# Shaping a minibinder against profilin

The target is profilin, a small actin-binding protein. Its site combines exposed strands with neighbouring loops and part of a helix.

Target sequence: MIDTGDQDLFVLRRARSNHEIIKVDRGYWQKFVDEYLVGTGAVSQGAIIGRDGNIWAISPGFELKDGEGKQIVANFKDTSNVSETGVTVGGIEYVATKAENGSIYGEKDATGVILVQTTHAVVIGLYGEKQQPGNATAVTEKLAQYLIENGH

Starting binder, 66 residues: PLLDEDVEEFVRFIFRQRGLSTRGKIFRRVRRLAIKAHREDDLPAEPKLKILWPFIESAINEALAQ

A model of the two together, with the target as the first chain:
């Protein structure tokens, strides 16, 4: 039986240092988006982006437009105008309903976006008209808190 | 902590997984960017490699698009 999943595994060996073996997996971040955001059913799309705006993981069919990742991060550095300008995610302009304590929430009609900053990233949850905003908020905040507690 | 040579080994691994040559301008550019990104903070090796992986993939995709 051939295990093709191991081909996405990088192993760093520091034999002289204490036989330390460090393993990292290509799909590490994608599992969080797939299982803890979209897989909950509370959000329709999700992503995790780095503080440089780089996409670490993103659900199928969801895209950030050029410059959106960096602007999302910049909004966390200075939230003073977010309530007036709103936030743009996936080319959609949302009216900001919260921009404080490391979170930015946006709404457009029956849809919305939850953005939560962690130590090194921003967790993004999108909800559609079939989802409850409170549920989307809870799962997105919970994932962000989990990442913070684990040094992310 | 990661060494520059650990980061280079990691970039080579990713290039090989993608079937890309490690003898060209794209590899040298991505290696340079990855080492620069690695040096921007003092994270332990494991969390840093996790962050570098999507960074390197993005850098490859940008370089191929040019």
């Amino acid at each position: 039986m051939i295990d093709t999943g191991d081909q996405d595994l990088f192993v760093l060996r520091r034999a002289r240092s204490n036989h330390e073996i460090i393993k990292v997996d290509r799909g590490y971040w994608q599992k969080f988006v797939d299982e803890y955001l979209v897989g909950t059913g509370a959000v329709s799309q999700g992503a995790i982006i780095g503080r440089d705006g780089n996409i670490w993981a993103i659900s199928p069919g969801f895209e950030l437009k050029d410059g959106e990742g960096k602007q999302i991060v910049a909004n966390f550095k200075d939230t003073s105008n977010v309530s007036e300008t709103g936030v743009t995610v996936g080319g959609i302009e949302y009216v900001a309903t919260k921009a404080e304590n490391g979170s930015i929430y946006g709404e457009k009609d029956a849809t919305g976006v939850i953005l939560v900053q962690t130590t090194h990233a921003v967790v993004i949850g999108l909800y559609g008209e079939k989802q409850q905003p409170g549920n989307a908020t809870a799962v997105t905040e919970k994932l962000a808190q989990y990442l913070i507690e684990n040094g992310h | 902590p990661l060494l520059d040579e650990d980061v280079e080994e990691f970039v080579r691994f990713i290039f090989r997984q993608r079937g890309l040559s490690t003898r060209g301008k794209i590899f040298r550019r991505v290696r340079r960017l990855a080492i620069k990104a690695h040096r921007e903070d003092d994270l332990p090796a494991e969390p840093k490699l996790k962050i570098l992986w999507p960074f390197i993939e993005s850098a490859i995709n940008e370089a191929l698009a040019q």

Every structure and every effect on binding described here is computed, not measured.

Binder helices 1 and 3 meet a nonpolar strand surface formed by target F10, L12, I22 and V24. Helix 3 also reaches the target aromatics Y28, W29 and W56, while target D8, R14 and R26 bring charge to the site. Each variant is made from, and compared with, the baseline: the best design so far.

## Variant 1

Problem. Binder L3, in a loop, grazes target R14, and binder L49 in helix 3 rests on target F10 and V24. Does L3Q+L49S improve complementarity at the interface?

Solution. No, predicted binding worsens greatly, and the baseline stands. No reliable pose emerges. A small polar serine probably covers the nonpolar strands poorly, though either swap could be responsible.

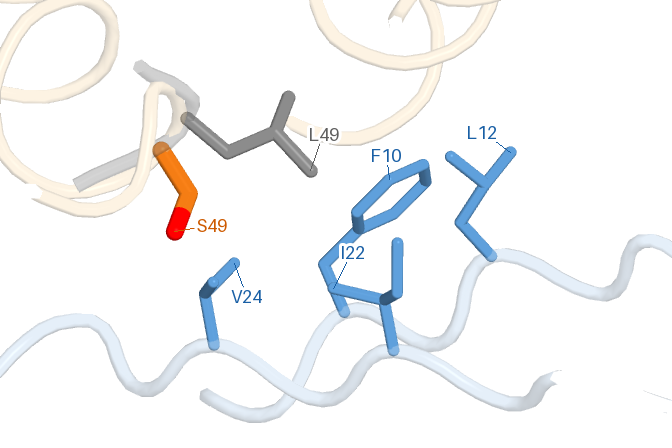
L49S, overlaid on the baseline pose near target F10, L12, I22 and V24, with the old side chain gray, the new one orange and target residues blue. These views use one predicted model apiece and draw its polar contacts as dashes; the description keeps to bonds found in a majority of the models.

## Variant 2

Problem. Binder K50 in helix 3 lies against target V24, Y28 and W29, with a hydrogen bond to Y28 and a backbone hydrogen bond with W29. Is K50Q a gain, a loss or neutral for binding?

Solution. A large predicted loss, so K50 stays. The binder cannot be placed with confidence. This lone swap suggests that glutamine cannot replace lysine's long chain and positive tip beside the aromatic rings.

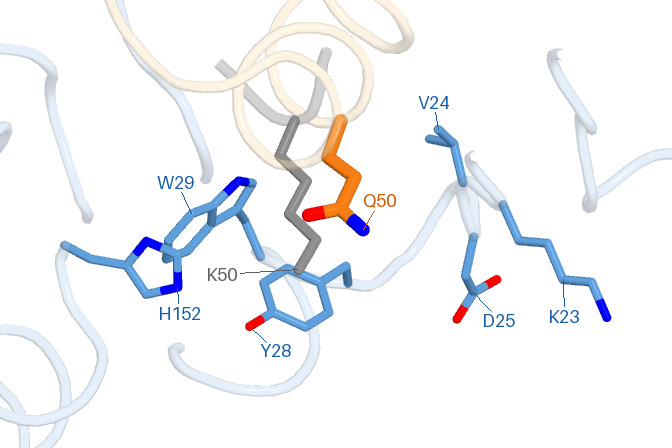
K50Q beside target V24, Y28 and W29.

## Variant 3

Problem. Binder Q17 in helix 1 touches target Q7 and hydrogen-bonds to its backbone. Binder P47 in helix 3 just brushes target H152. Is Q17R+P47I worth making?

Solution. Probably, yes. A gain in binding is predicted, and both swaps enter the baseline. R17 keeps the Q7 contacts, forms a salt bridge with target D8 and lies against target R26 despite their like charges. I47 settles on target G151 and H152, and binder F13 gains contact with target Q7. The charge pair, the added packing or both may explain the gain.

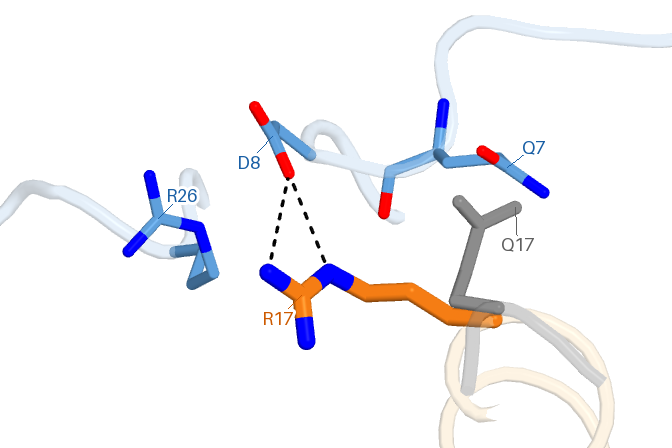
Q17R among target Q7, D8 and R26.

## Variant 4

Problem. In helix 1, binder F10 meets target F10, while binder F13 covers target Q7, L9 and F10. Does F10L+F13W push affinity up or down?

Solution. Sharply down in the prediction, and the pair is dropped. L10 still meets target F10, and W13 keeps target L9 and F10 but loses Q7. Other contacts change too: binder K50 loses its backbone hydrogen bond with target W29, while binder D41 approaches the like-charged target D52. The bulkier tryptophan may disturb the fit, but its effect is not isolated.

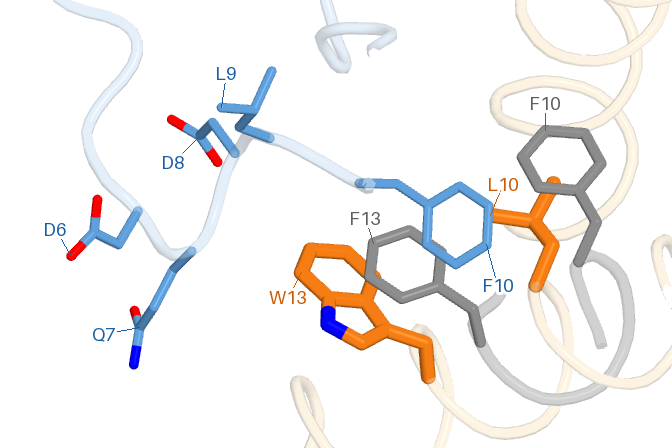
F10L+F13W near target Q7, L9 and F10.

## Variant 5

Problem. Binder L3 lightly touches target R14, and binder F10 sits against target F10. Is L3W+F10I harmful or helpful to the complex?

Solution. Very harmful, by prediction, so the baseline holds. With no dependable pose, contacts cannot explain it. Branched isoleucine may suit helix 1 poorly, or tryptophan may crowd the loop.

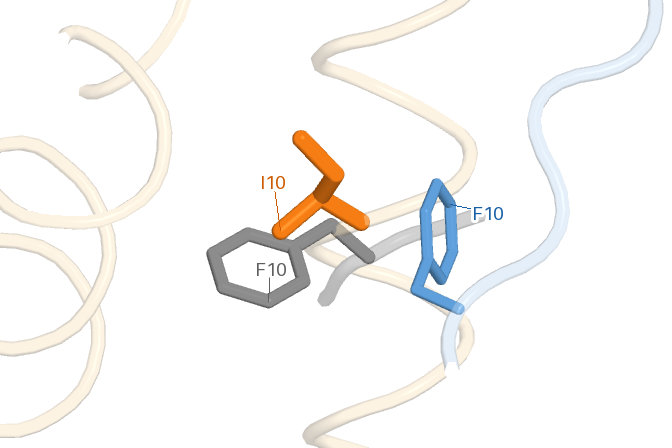
Binder swap F10I next to target F10.

## Variant 6

Problem. In helix 1, binder D6 touches target L12 and forms a salt bridge with target R14, while binder E9 leans on target F10. Does D6K+E9R make the surfaces more complementary?

Solution. No, modelled binding is far worse, and neither swap is kept. The pose is uncertain. Both swaps reverse a charge, and K6 would plausibly repel target R14.

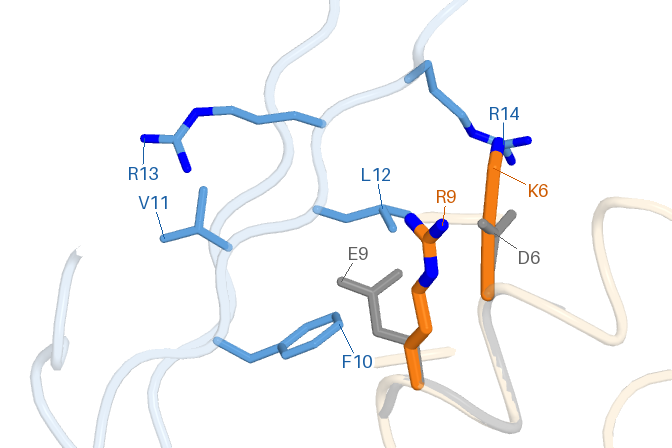
D6K+E9R, overlaid on the baseline pose near target F10, L12 and R14.

## Variant 7

Problem. Binder K50 engages target V24, Y28 and W29. A turn further along helix 3, P54 rests on target W29 and W56 and has a backbone hydrogen bond with target N54. Is K50H+P54N a gain, a loss or neutral?

Solution. A large computed loss, leaving the baseline unchanged. The binder shifts. H50 touches target V24, D25 and Y28 and hydrogen-bonds to the backbone of target K23, while the new asparagine bonds to the backbone of target R26. Neither contacts target W29 or W56, suggesting that the new polar bonds do not repay the lost aromatic packing.

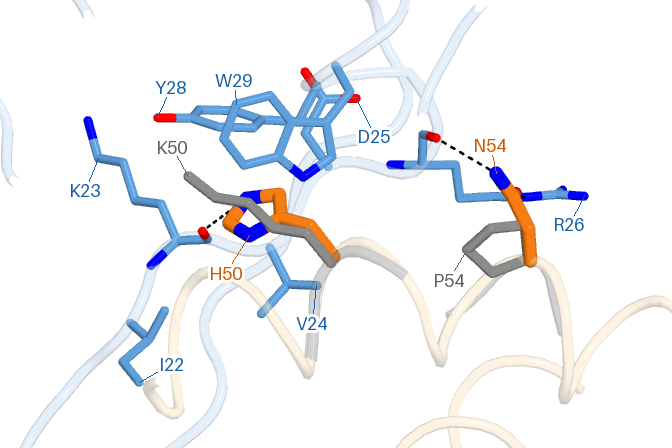
K50H+P54N near target K23, R26, Y28 and W29, with the old binder overlaid on the new pose.

## Variant 8

Problem. In helix 3, binder E46 touches target I22, and binder K50 lies along target V24, Y28 and W29. Is E46M+K50E worth trying?

Solution. Probably not. Binding is predicted to fall steeply, and the pair is discarded. No trustworthy pose results. The methionine's share is unknown, but glutamine, histidine and glutamate at position 50 all accompany large losses, which suggests a preference for lysine.

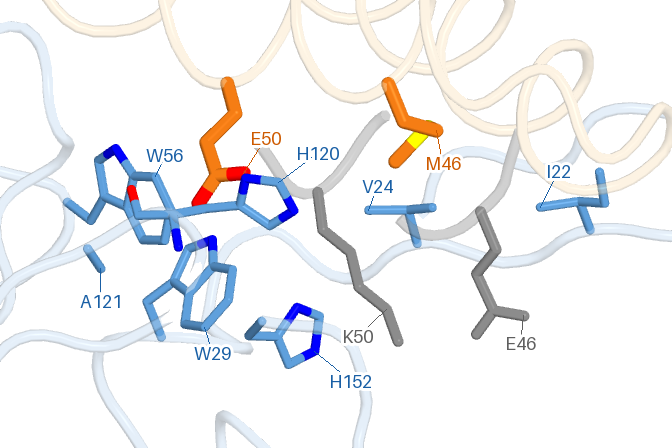
E46M+K50E, overlaid on the baseline pose near target I22, V24 and W29.

## Variant 9

Problem. Binder E9 touches target F10, and binder W53 in helix 3 spreads across target D8, F10, V24, D25 and R26. Which way does E9V+W53L move affinity?

Solution. Far down, as computed, so the baseline remains. The binder's placement is unresolved. Leucine probably cannot span the surface that tryptophan covers, and valine may also weaken helix 1.

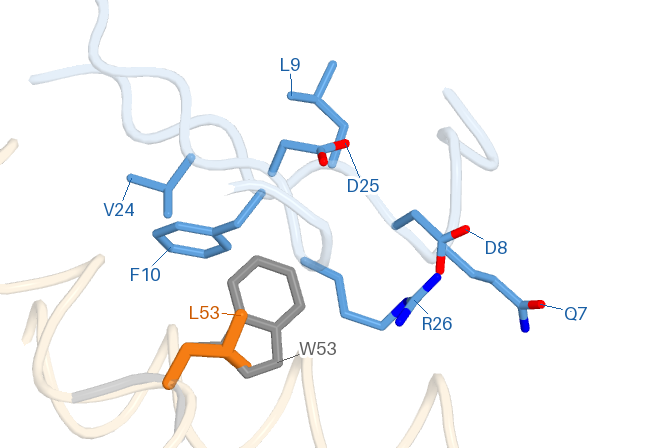
W53L, overlaid on the baseline pose near target D8, F10, V24 and R26.

## Variant 10

Problem. Binder P1, at the chain's tip, has a backbone hydrogen bond with target R14. Binder W53 spans target D8, F10 and V24 through R26. Does P1D+W53R help or harm the complex?

Solution. It is predicted to do great harm and is not kept. D1 only skims target R14. R53 forms a salt bridge with target D8, bonds to the backbone of target V24 and touches target R26, but leaves target F10. Binder F13 and R17 both lose target Q7. Polar contacts seem a poor substitute for the broad ring, though P1D may contribute.

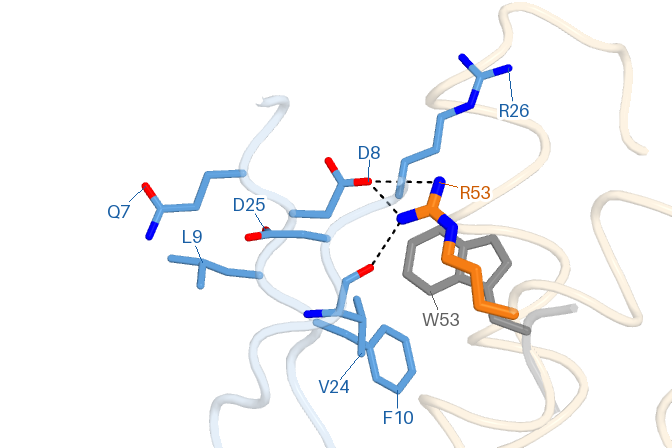
W53R beside target D8, F10, V24 and R26.

## Variant 11

Problem. Binder L2, in the opening loop, makes only glancing contact with target L12 and R14. Does L2V improve the fit?

Solution. No, predicted binding worsens, and L2 stays. V2 has no persistent target contact, although binder L49 gains target L12 and binder E57 forms a salt bridge with target R26. Leucine's longer reach may be useful even at this edge.

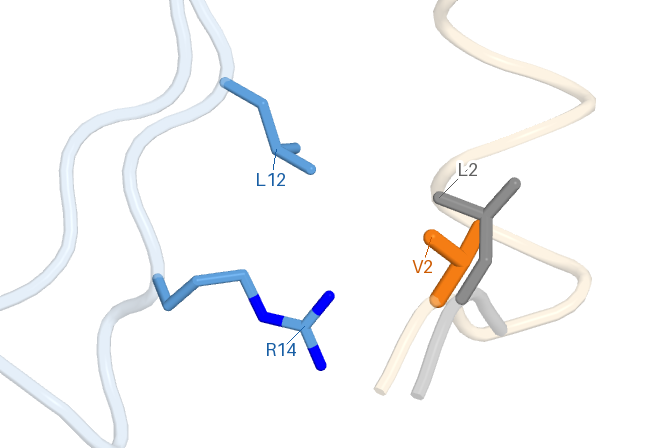
L2V near target L12 and R14.

## Variant 12

Problem. Binder L3 brushes target R14, and binder F13 sits on target Q7, L9 and F10. Does L3A+F13L count as a gain, a loss or neutral?

Solution. A large loss is expected, and the baseline stands. There is no convincing pose to inspect. Removing the ring at position 13 may leave the target surface underfilled, but L3A could matter too.

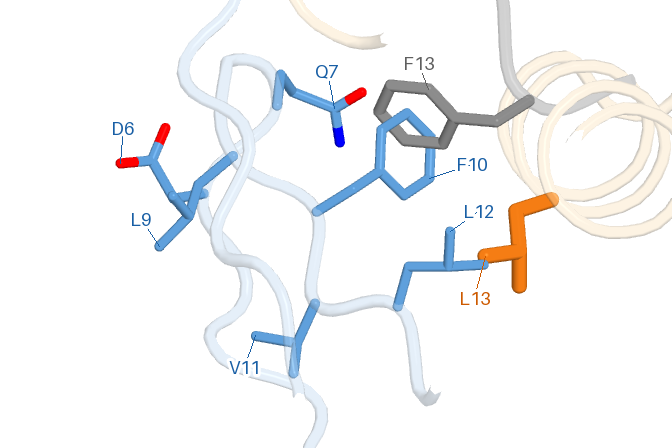
F13L beside target Q7, L9 and F10.

## Variant 13

Problem. Binder I47 touches target G151 and H152, while binder W53 covers target D8, F10 and V24 through R26. Is I47V+W53L worthwhile?

Solution. Probably not. Binding is predicted to fall, so neither swap carries forward. V47 retains only target G151, and L53 only target V24, which binder L49 and K50 now lose. Both new side chains are smaller, making reduced coverage a likely cause.

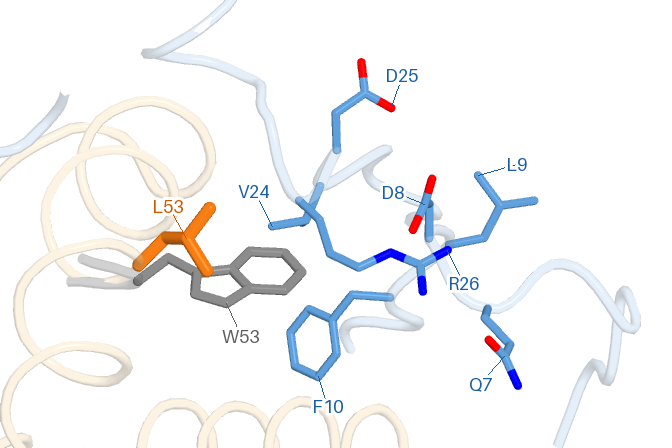
W53L among target D8, F10, V24, D25 and R26.

## Variant 14

Problem. Binder D6 touches target L12 and pairs with target R14, and binder F10 meets target F10. Does D6E+F10L send affinity up or down?

Solution. Up, in the prediction, and both swaps join the baseline. E6 keeps the L12 contact and the salt bridge, and now also lies against target R14. L10 still meets target F10, and binder L49 gains target I22. Glutamate's extra length may help, though neither swap is tested alone. Leucine's acceptance here points toward F13W as the trouble in variant 4.

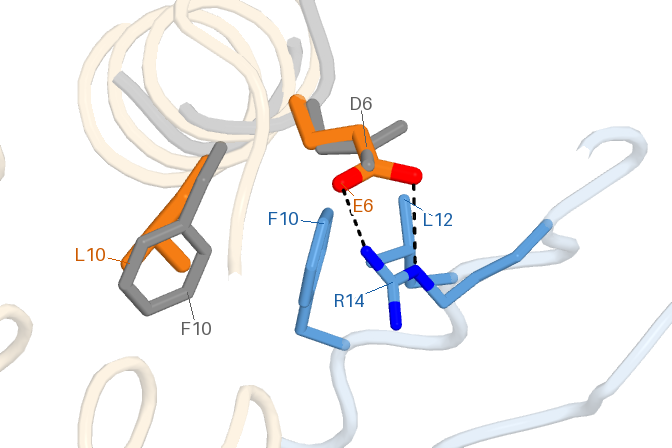
D6E+F10L beside target F10, L12 and R14.

## Variant 15

Problem. Binder A34 in helix 2 has no lasting contact with the target. Is A34V harmful or helpful to the complex?

Solution. Helpful, as modelled, and it enters the baseline. V34 also lacks lasting target contact, and binder E6 loses its packing against target R14 while keeping the salt bridge. The contacts do not explain the gain, though valine may improve the binder's internal packing.

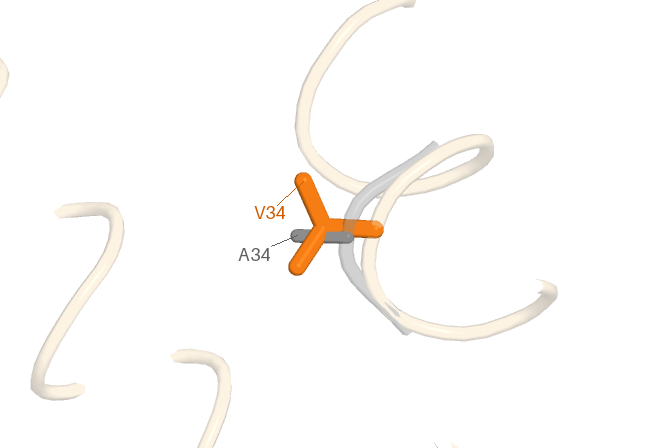
A34V, with no target residue close enough to be drawn.

## Variant 16

Problem. Binder F13 rests on target Q7, L9 and F10, while binder E57 in helix 3 grazes target R26. Does F13V+E57K improve complementarity?

Solution. No, predicted binding is much worse, and the baseline stays. No clear pose is found. Valine may be too short to replace the ring, and lysine may repel target R26.

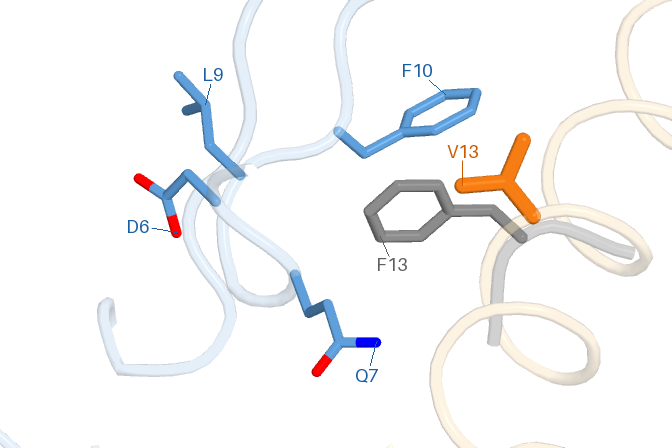
F13V, overlaid on the baseline pose near target Q7, L9 and F10.

## What profilin wants from a binder

The best design is variant 15, carrying D6E+F10L+Q17R+A34V+P47I. Its predicted binding is far better than the start's, and its interface is confidently modelled.

Final sequence: PLLDEEVEELVRFIFRRRGLSTRGKIFRRVRRLVIKAHREDDLPAEIKLKILWPFIESAINEALAQ

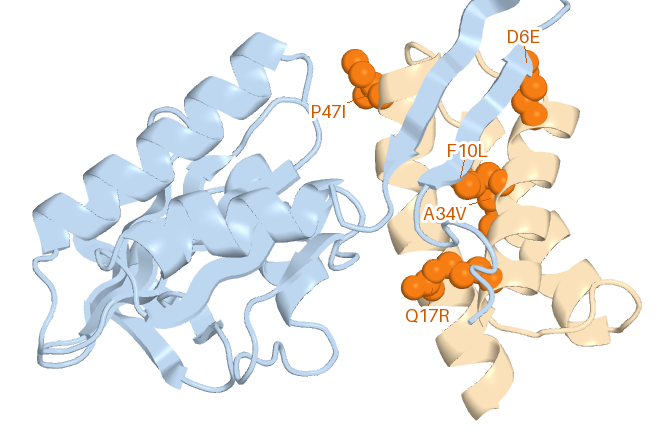
The whole final complex, with the target pale blue, the binder pale orange and side chains that differ from the start as orange spheres.

In binder helix 3, the predictions favor nonpolar L49 on the target strands, K50 beside target Y28 and W29, the broad ring of W53 across target F10 and V24 through R26, and P54 against target W29 and W56. Binder I47 extends the packing to the target's C-terminus. Of these positions, only 50 is tested alone.

In helix 1, they favor an acid at position 6 facing target R14, leucine or phenylalanine at 10, phenylalanine at 13 and arginine at 17 near target D8. Elsewhere, single swaps favor leucine over valine at 2 and valine over alanine at 34.

The predictions argue against replacing binder K50, resizing F13, trading nonpolar packing at 49, 53 or 54 for polar groups, and putting positive charge at 6 or 57, although most of these cautions rest on paired swaps.